User: How does this minibinder sit on its target, a MAPEG family protein from Agaricineae?

Target: MIFGLVAPASSLSLYSIPVVWFTALYPNLLKFRLIDRSIGYNNVQPRSNVAHATEHQNIPPQVAAKIQRMEGAHLNGNEAFPLWTSAIIVANIANLDHGFINTVALAYIATRILFNQVYINHESSSASWIRTAIFFVSVSMPMTLLVKGANKIASQ

Starting binder: DDDDIDDIYDEFIDFFEDIFDDDDFTEDDIDELAKYLIKYIIRFLIFLARYLLSGDGDDEDDDERYLKFLAEFLIMAAFFLIFLNFFRKKKQ

Backbone model:
Amino acid sequence: MIFGLVAPASSLSLYSIPVVWFTALYPNLLKFRLIDRSIGYNNVQPRSNVAHATEHQNIPPQVAAKIQRMEGAHLNGNEAFPLWTSAIIVANIANLDHGFINTVALAYIATRILFNQVYINHESSSASWIRTAIFFVSVSMPMTLLVKGANKIASQ
Amino acid sequence: DDDDIDDIYDEFIDFFEDIFDDDDFTEDDIDELAKYLIKYIIRFLIFLARYLLSGDGDDEDDDERYLKFLAEFLIMAAFFLIFLNFFRKKKQ
């Protein structure tokens, strides 16, 4: 089609997969750098770096708590990644409207970034409630894609 | 029901603007913003359950409403994060 910019290149949502992977990785990179700056080379254990940073070092409690939140954000992102990957693949195989898929994918990336920021940088009671609320909305997006994709395939 | 979701969004925005004009942030203001956002999310999830369980995903009006609610949620969450960052900076 001479308006080819509208049709097949529209599978841009597939690029969200590596982007979402990076949103899960980024808290781990922050964690590594904070641990390294706090206890240095001689105090780092390969398998228990978080435990060592929190239990056996003269590290301010605020820094130790932040390291744990960075680990939590990283683990949450790793747990979320397979669901998002499955949802994007199903949505594209089912040939859902590409504008819809792309918009949901952008919203999901934004939501993962917001989740990480709230999780890592804020510890108040209100921030904890908002983190949980953002988590539920973030799960709803791949679930919407999966349900709509499955329904469309089933009706074929 | 959809009017209720948009109304909560408008109230959040109005409250946020009032707080920012006042310059005197408190933890009670954070809690109040969180209440609006939680209320919005509860109503959004109720809408979402109906939207997905209907099974007739051909209603483009419902798809457009879903995307609008996602956008409103993201705006609210971003504003809340901006406020949290200013509150943390003010406290230091």
């Amino acid at each position: 089609m001479i308006f080819g910019l509208v049709a097949p290149a529209s599978s841009l949502s597939l690029y969200s997969i590596p982007v979402v992977w990076f949103t899960a990785l980024y808290p781990n990179l922050l964690k590594f750098r904070l641990i390294d700056r706090s206890i240095g080379y001689n105090n780092v254990q390969p398998r228990s770096n978080v435990a060592h940073a929190t239990e056996h070092q003269n590290i301010p409690p605020q820094v130790a708590a932040k390291i744990q939140r960075m680990e939590g954000a990283h683990l949450n992102g790793n747990e979320a990644f397979p669901l998002w990957t499955s949802a994007i693949i199903v949505a594209n195989i089912a040939n859902l409207d590409h504008g819809f898929i792309n918009t949901v994918a952008l919203a999901y990336i934004a939501t993962r970034i917001l989740f990480n920021q709230v999780y890592i940088n804020h510890e108040s009671s209100s921030a904890s409630w908002i983190r949980t609320a953002i988590f539920f909305v973030s799960v709803s997006m791949p679930m919407t894609l999966l349900v709509k994709g499955a329904n469309k395939i089933a009706s074929q | 029901d959809d009017d209720d979701i948009d109304d909560i969004y408008d109230e959040f925005i109005d409250f946020f603007e009032d707080i920012f004009d006042d310059d005197d942030f408190t933890e009670d203001d954070i809690d109040e913003l969180a209440k609006y956002l939680i209320k919005y999310i509860i109503r959004f999830l109720i809408f979402l359950a109906r939207y997905l369980l209907s099974g007739d995903g051909d209603d483009e009006d419902d798809d457009e409403r879903y995307l609008k609610f996602l956008a409103e949620f993201l705006i609210m969450a971003a504003f809340f994060l901006i406020f949290l960052n200013f509150f943390r900076k003010k406290k230091q």

Expert: Its second and third helices lie against a largely hydrophobic helical surface. Binder Asp63 forms a salt bridge with target Lys148 at one end, and binder Asn85 hydrogen-bonds to target His122 at the other. All structures and binding effects here are computed, not measured, and may be mistaken. Swaps are in the binder; residues numbered 100 or above are the target's.

User: What about aspartate 31 to leucine, glycine 55 to methionine, aspartate 63 to methionine and phenylalanine 80 to tyrosine?

Expert: The variant ranks far lower, with no reliable placement. Neither Asp31's hydrogen bond to Ser126 nor Asp63's salt bridge is possible with these nonpolar replacements, which may contribute.

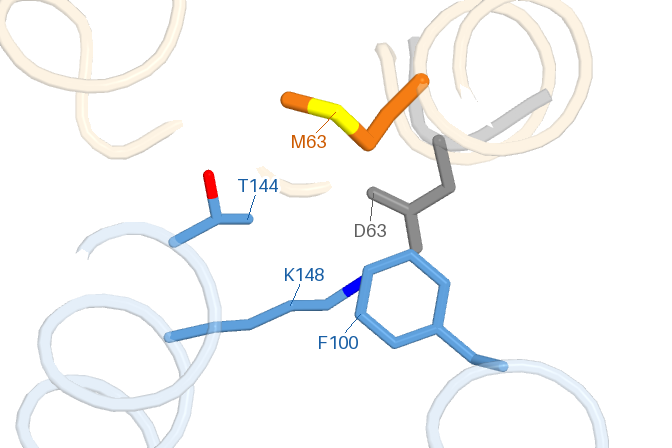
Aspartate 63 to methionine near Phe100 and Lys148, with the old side chain gray, the new orange and target residues blue. The close-ups each come from a single predicted structure, whose polar contacts are dashed; the text follows the consensus of the predictions, so the two can differ.

User: Glutamate 27 to leucine, glycine 57 to proline, aspartate 63 to glutamate and leucine 84 to valine?

Expert: These are expected to hurt. Glu63 keeps the salt bridge and Pro57's backbone bonds to Lys148, but the shorter Val84 loses His122 and Ala127, and Asn85's bond disappears. That end may be loosening.

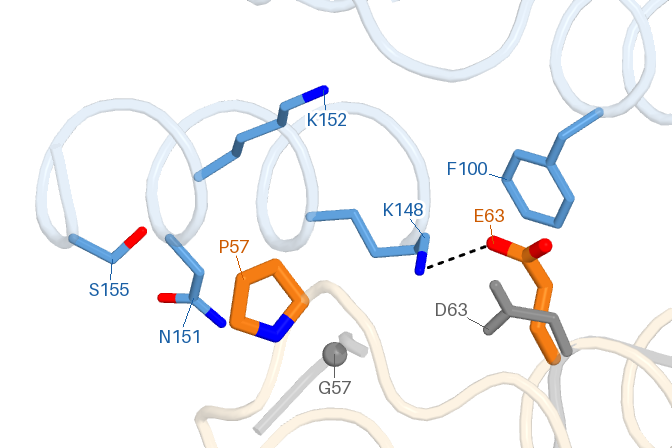
Aspartate 63 to glutamate and glycine 57 to proline, near Phe100, Lys148 and Asn151.

User: Isoleucine 30 to valine, leucine 45 to proline, and leucines 81 and 84 to phenylalanine?

Expert: This comes out behind in the prediction. Phe81 adds Val118, but Phe84 loses His122, and the Asp31 and Asn85 hydrogen bonds vanish. Pro45 leaves Phe136 and may distort the second helix.

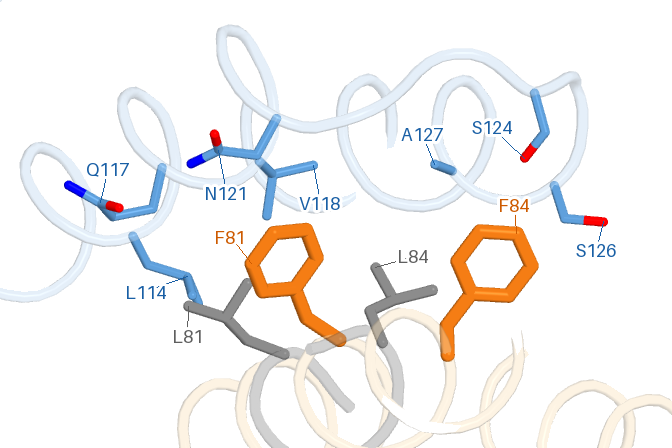
Leucines 81 and 84 to phenylalanine, near Gln117, Val118 and Ala127.

User: Glycine 55 to arginine, phenylalanine 73 to valine, alanine 78 to tryptophan and asparagine 85 to threonine?

Expert: They are expected to hurt badly, and the binder's position becomes uncertain. Valine may underfill Phe73's place against Ile134 and Val137, while tryptophan may crowd Leu114.

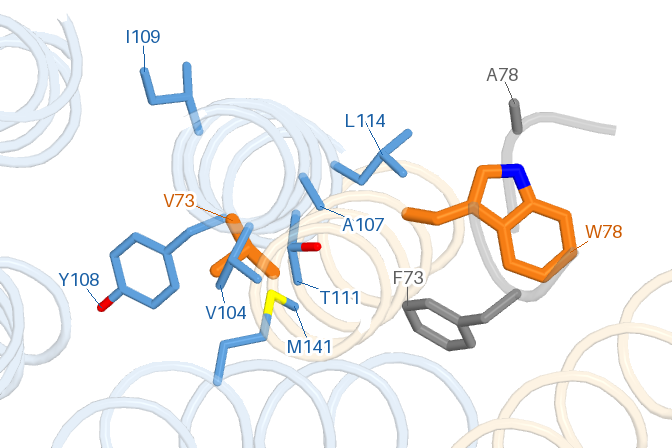
Alanine 78 to tryptophan and phenylalanine 73 to valine, overlaid on the earlier pose near Thr111 and Leu114.

User: Alanine 34 to valine, leucine 74 to phenylalanine and alanine 78 to proline?

Expert: The ranking hardly moves. Phe74 covers Ala107, Ala110 and Thr111 as leucine does. Val34 gains packing against Ser126 and Trp129, perhaps offsetting lost hydrogen bonds from Asp31 and Tyr66.

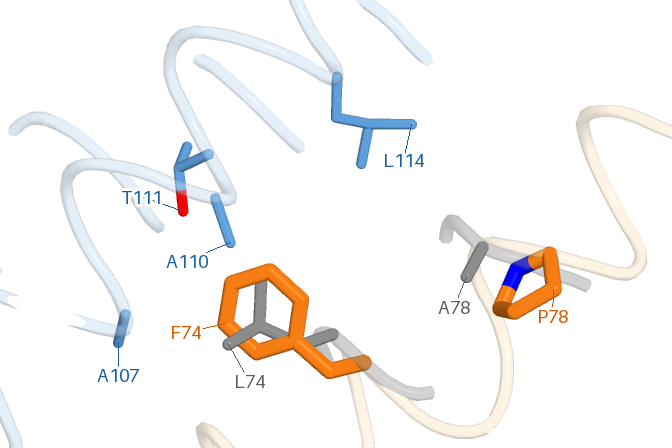
Leucine 74 to phenylalanine and alanine 78 to proline, near Ala107, Ala110, Thr111 and Leu114.

User: Leucine 37 to isoleucine, glutamate 60 to lysine and tyrosine 66 to phenylalanine?

Expert: Together they are expected to help, and all three enter the running best. Ile37 keeps Ile130, and position 60 stays off the target. Phe66 gives up the hydrogen bond to Thr144 but adds Met141 to its packing with Phe100 and Thr144. A nonpolar ring may suit this greasy patch, though no swap is tested alone.

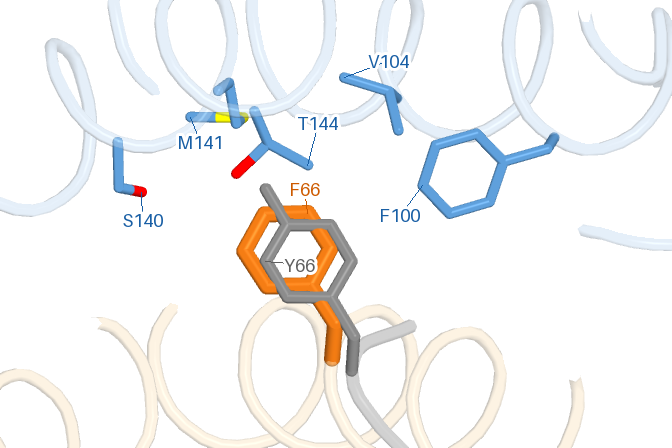
Tyrosine 66 to phenylalanine, among Phe100, Met141 and Thr144.

User: Isoleucine 41 to alanine, phenylalanine 66 back to tyrosine, phenylalanine 80 to tryptophan and leucine 81 to valine?

Expert: This falls far behind the running best in the prediction, without a dependable pose. Tyr66 is accommodated in the starting design, so it is unlikely to explain everything. Tryptophan may be too bulky for Phe80's spot against Ser126, Ala127 and Ile130.

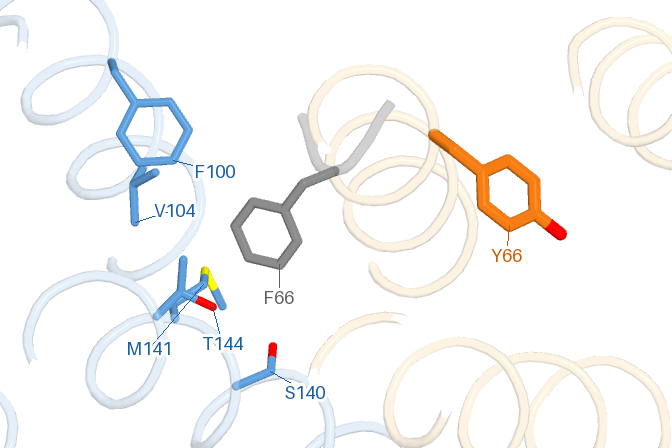
Phenylalanine 66 to tyrosine, overlaid on the earlier pose near Phe100, Met141 and Thr144.

User: Isoleucine 41 and leucine 48 to threonine, phenylalanine 80 to leucine and asparagine 85 to serine?

Expert: The prediction is roughly level. Thr41 loses Val137, Thr48 only grazes Ser140, Leu80 keeps just Ile130, and Ser85 misses His122. New packing elsewhere, including Leu81 against Leu114 and Val118, may compensate.

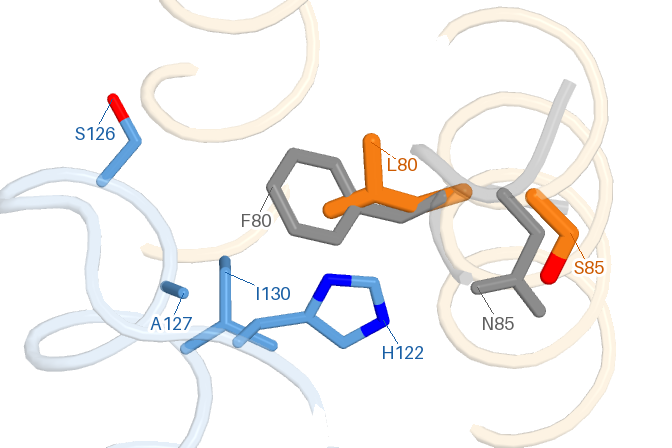
Phenylalanine 80 to leucine and asparagine 85 to serine, near His122 and Ile130.

User: Isoleucine 41 to alanine, leucine 48 to valine, leucine 84 to threonine and lysine 89 to glutamate?

Expert: It ranks about the same. Val48 keeps Ser140, while Ala41 loses Val137 and Thr84 loses His122. Neither lost contact seems essential, so Leu84's packing probably cannot alone explain the earlier setbacks.

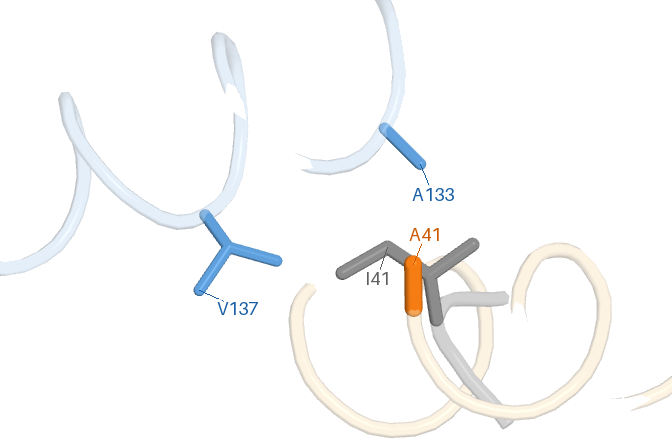
Isoleucine 41 to alanine, beside Ala133 and Val137.

User: Leucine 52 to phenylalanine, aspartate 63 to methionine and leucine 84 to valine?

Expert: The variant ranks much lower and finds no convincing pose. Again, methionine cannot pair with the charge on Lys148. Phe52 might also crowd Thr144 and Val147, where leucine fits.

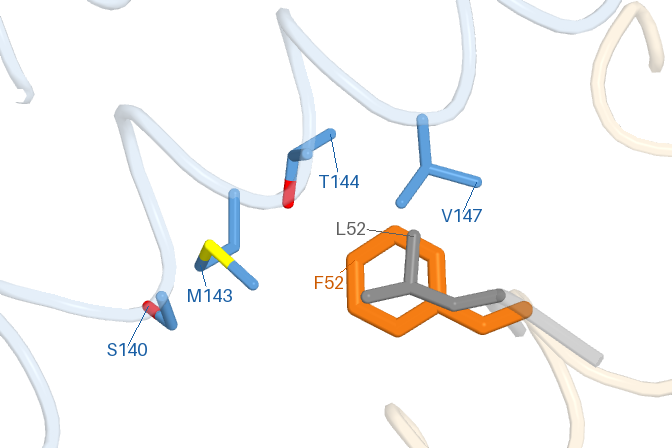
Leucine 52 to phenylalanine, near Thr144 and Val147.

User: Isoleucine 38 to glutamate, alanine 71 to aspartate, phenylalanine 73 to tyrosine and asparagine 85 to histidine?

Expert: The set is expected to hurt greatly. Glu38 mostly gives up isoleucine's packing against Trp129, Tyr73 loses Ala133, and His85 lacks the bond to His122. Charge and a hydroxyl probably suit these hydrophobic sites poorly.

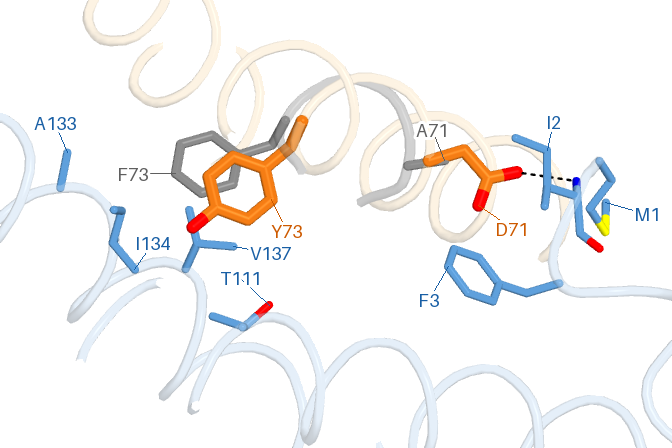
Phenylalanine 73 to tyrosine and alanine 71 to aspartate, with target Met1, Ile2, Phe3, Ile134 and Val137.

User: Tyrosine 51 to phenylalanine, leucine 67 to tyrosine, alanine 78 to aspartate and arginine 88 to glutamine?

Expert: It comes out far behind in the prediction. Phe51 shifts from Thr144 to Lys148, while Tyr67 gains a hydrogen bond to Phe100's backbone and Gln88 one to His122. The contacts don't explain the drop, though Asp78's charge beside Leu114 could be costly.

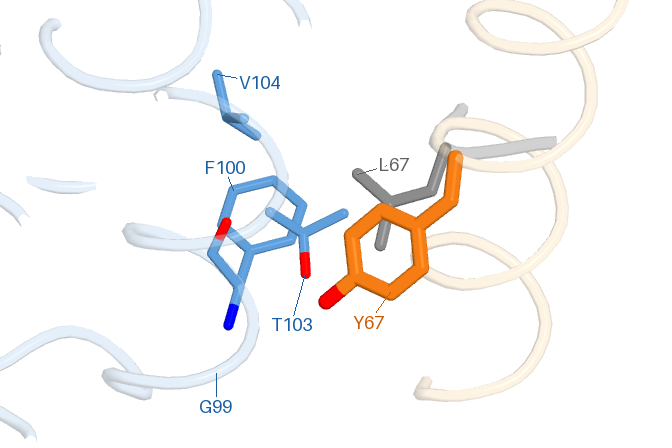
Leucine 67 to tyrosine, beside Phe100 and Thr103.

User: Alanine 34 to lysine, leucine 45 to phenylalanine, aspartate 63 to leucine and leucine 84 to glutamine?

Expert: This ranks far lower, with no settled placement. Once more, Lys148 loses its acidic partner. Lysine may also be too long for Ala34's place against Ser126 and Ile130.

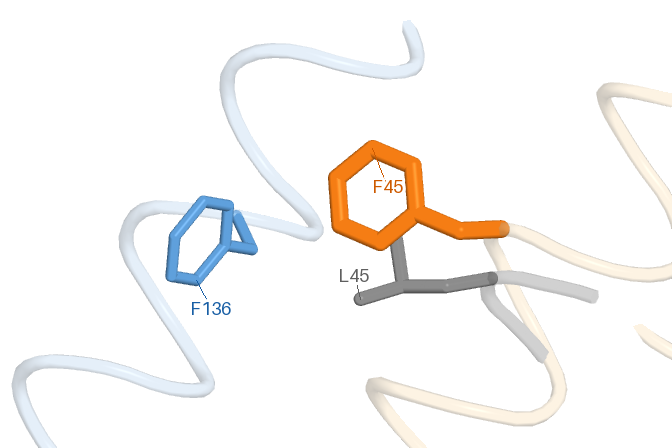
Leucine 45 to phenylalanine, overlaid on the earlier pose beside Phe136.

User: Isoleucine 30 to glutamine, alanine 78 to isoleucine and leucine 81 to phenylalanine?

Expert: Little change is expected. Gln30 hydrogen-bonds to Ser124, Ile78 meets Leu114 more fully, and Phe81 adds His122. These extra contacts bring no clear predicted benefit.

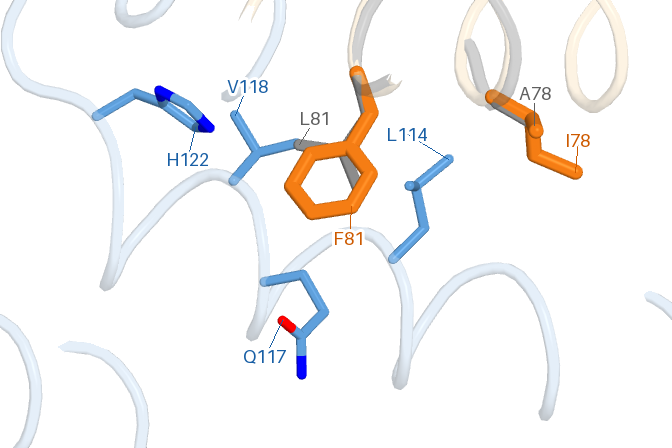
Leucine 81 to phenylalanine and alanine 78 to isoleucine, near Leu114, Gln117 and His122.

User: Phenylalanine 44 to lysine, leucine 67 to isoleucine and alanine 78 to isoleucine?

Expert: The combination ranks lower. Ile67 keeps Phe100 and Thr103, and Ile78 again meets Leu114. The likelier cause is Lys44, whose charged chain abandons the ring's packing against Val137 and Ser140; neighboring Ile41 and Leu48 lose contacts too.

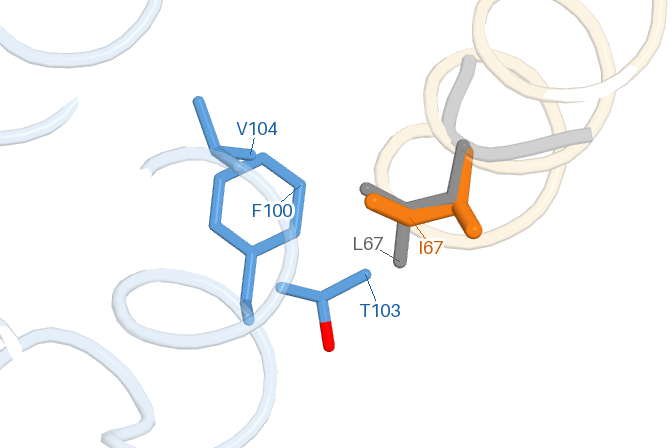
Leucine 67 to isoleucine, beside Phe100 and Thr103.

User: Isoleucine 41 to methionine, leucine 74 to isoleucine, phenylalanine 79 to glycine and leucine 81 to isoleucine?

Expert: This comes out ahead in the prediction, and all four join the running best. Met41 and Ile74 keep their predecessors' partners, and position 79 stays off the target. Ile81 trades polar Gln117 for hydrophobic Leu114 and Val118, while Ala77 gains Ile134, Ala78 gains Leu114 and Arg88 settles against His122. A snugger third helix may be the reason, though no single swap can take the credit.

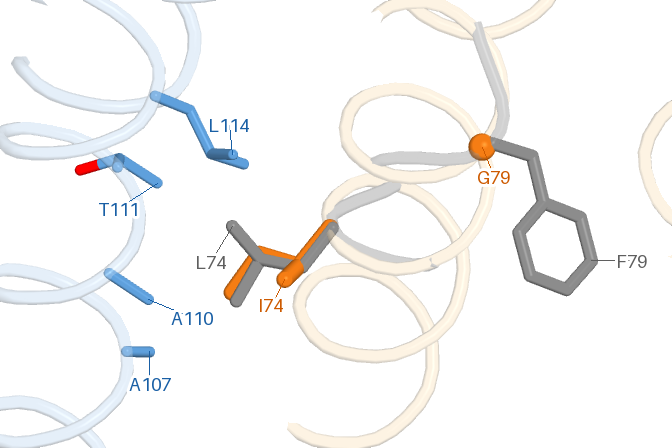
Leucine 74 to isoleucine and phenylalanine 79 to glycine, near Ala107, Ala110, Thr111 and Leu114.

User: Which design is best overall?

Expert: That one, carrying Ile37, Met41, Lys60, Phe66, Ile74, Gly79 and Ile81. It ranks far higher than the start, with a confidently predicted interface.

Final binder: DDDDIDDIYDEFIDFFEDIFDDDDFTEDDIDELAKYIIKYMIRFLIFLARYLLSGDGDDKDDDERFLKFLAEFIIMAAGFIIFLNFFRKKKQ

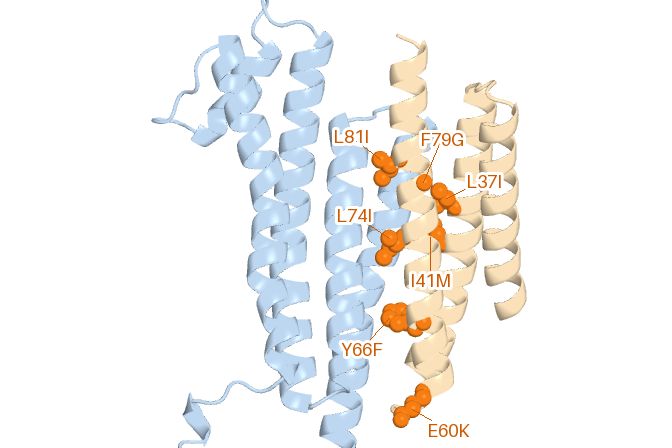
The final complex, with the target pale blue, the binder pale orange and changed side chains as orange spheres.

User: So what does this target want from a binder?

Expert: The predictions favor a continuous hydrophobic face on two helices. That means phenylalanine at binder position 66 against Phe100 and Met141, and at 44 and 73 around Val137. Medium nonpolar chains suit 37, 38 and 41 along Trp129 to Val137, 52 by Val147, 67 by Thr103, 74 by Ala107, and 81 by Leu114 and Val118. At the edges, they favor Asp63 opposite Lys148, and the best design keeps hydrogen bonds from Asp31 to Ser126 and from Asn85 and Arg88 to His122.

They disfavor nonpolar residues at 63, charges at 34, 38, 44 or 78, tryptophan at 78, and anything larger than phenylalanine at 73 or 80. Because swaps always come in groups, each of these preferences is an inference.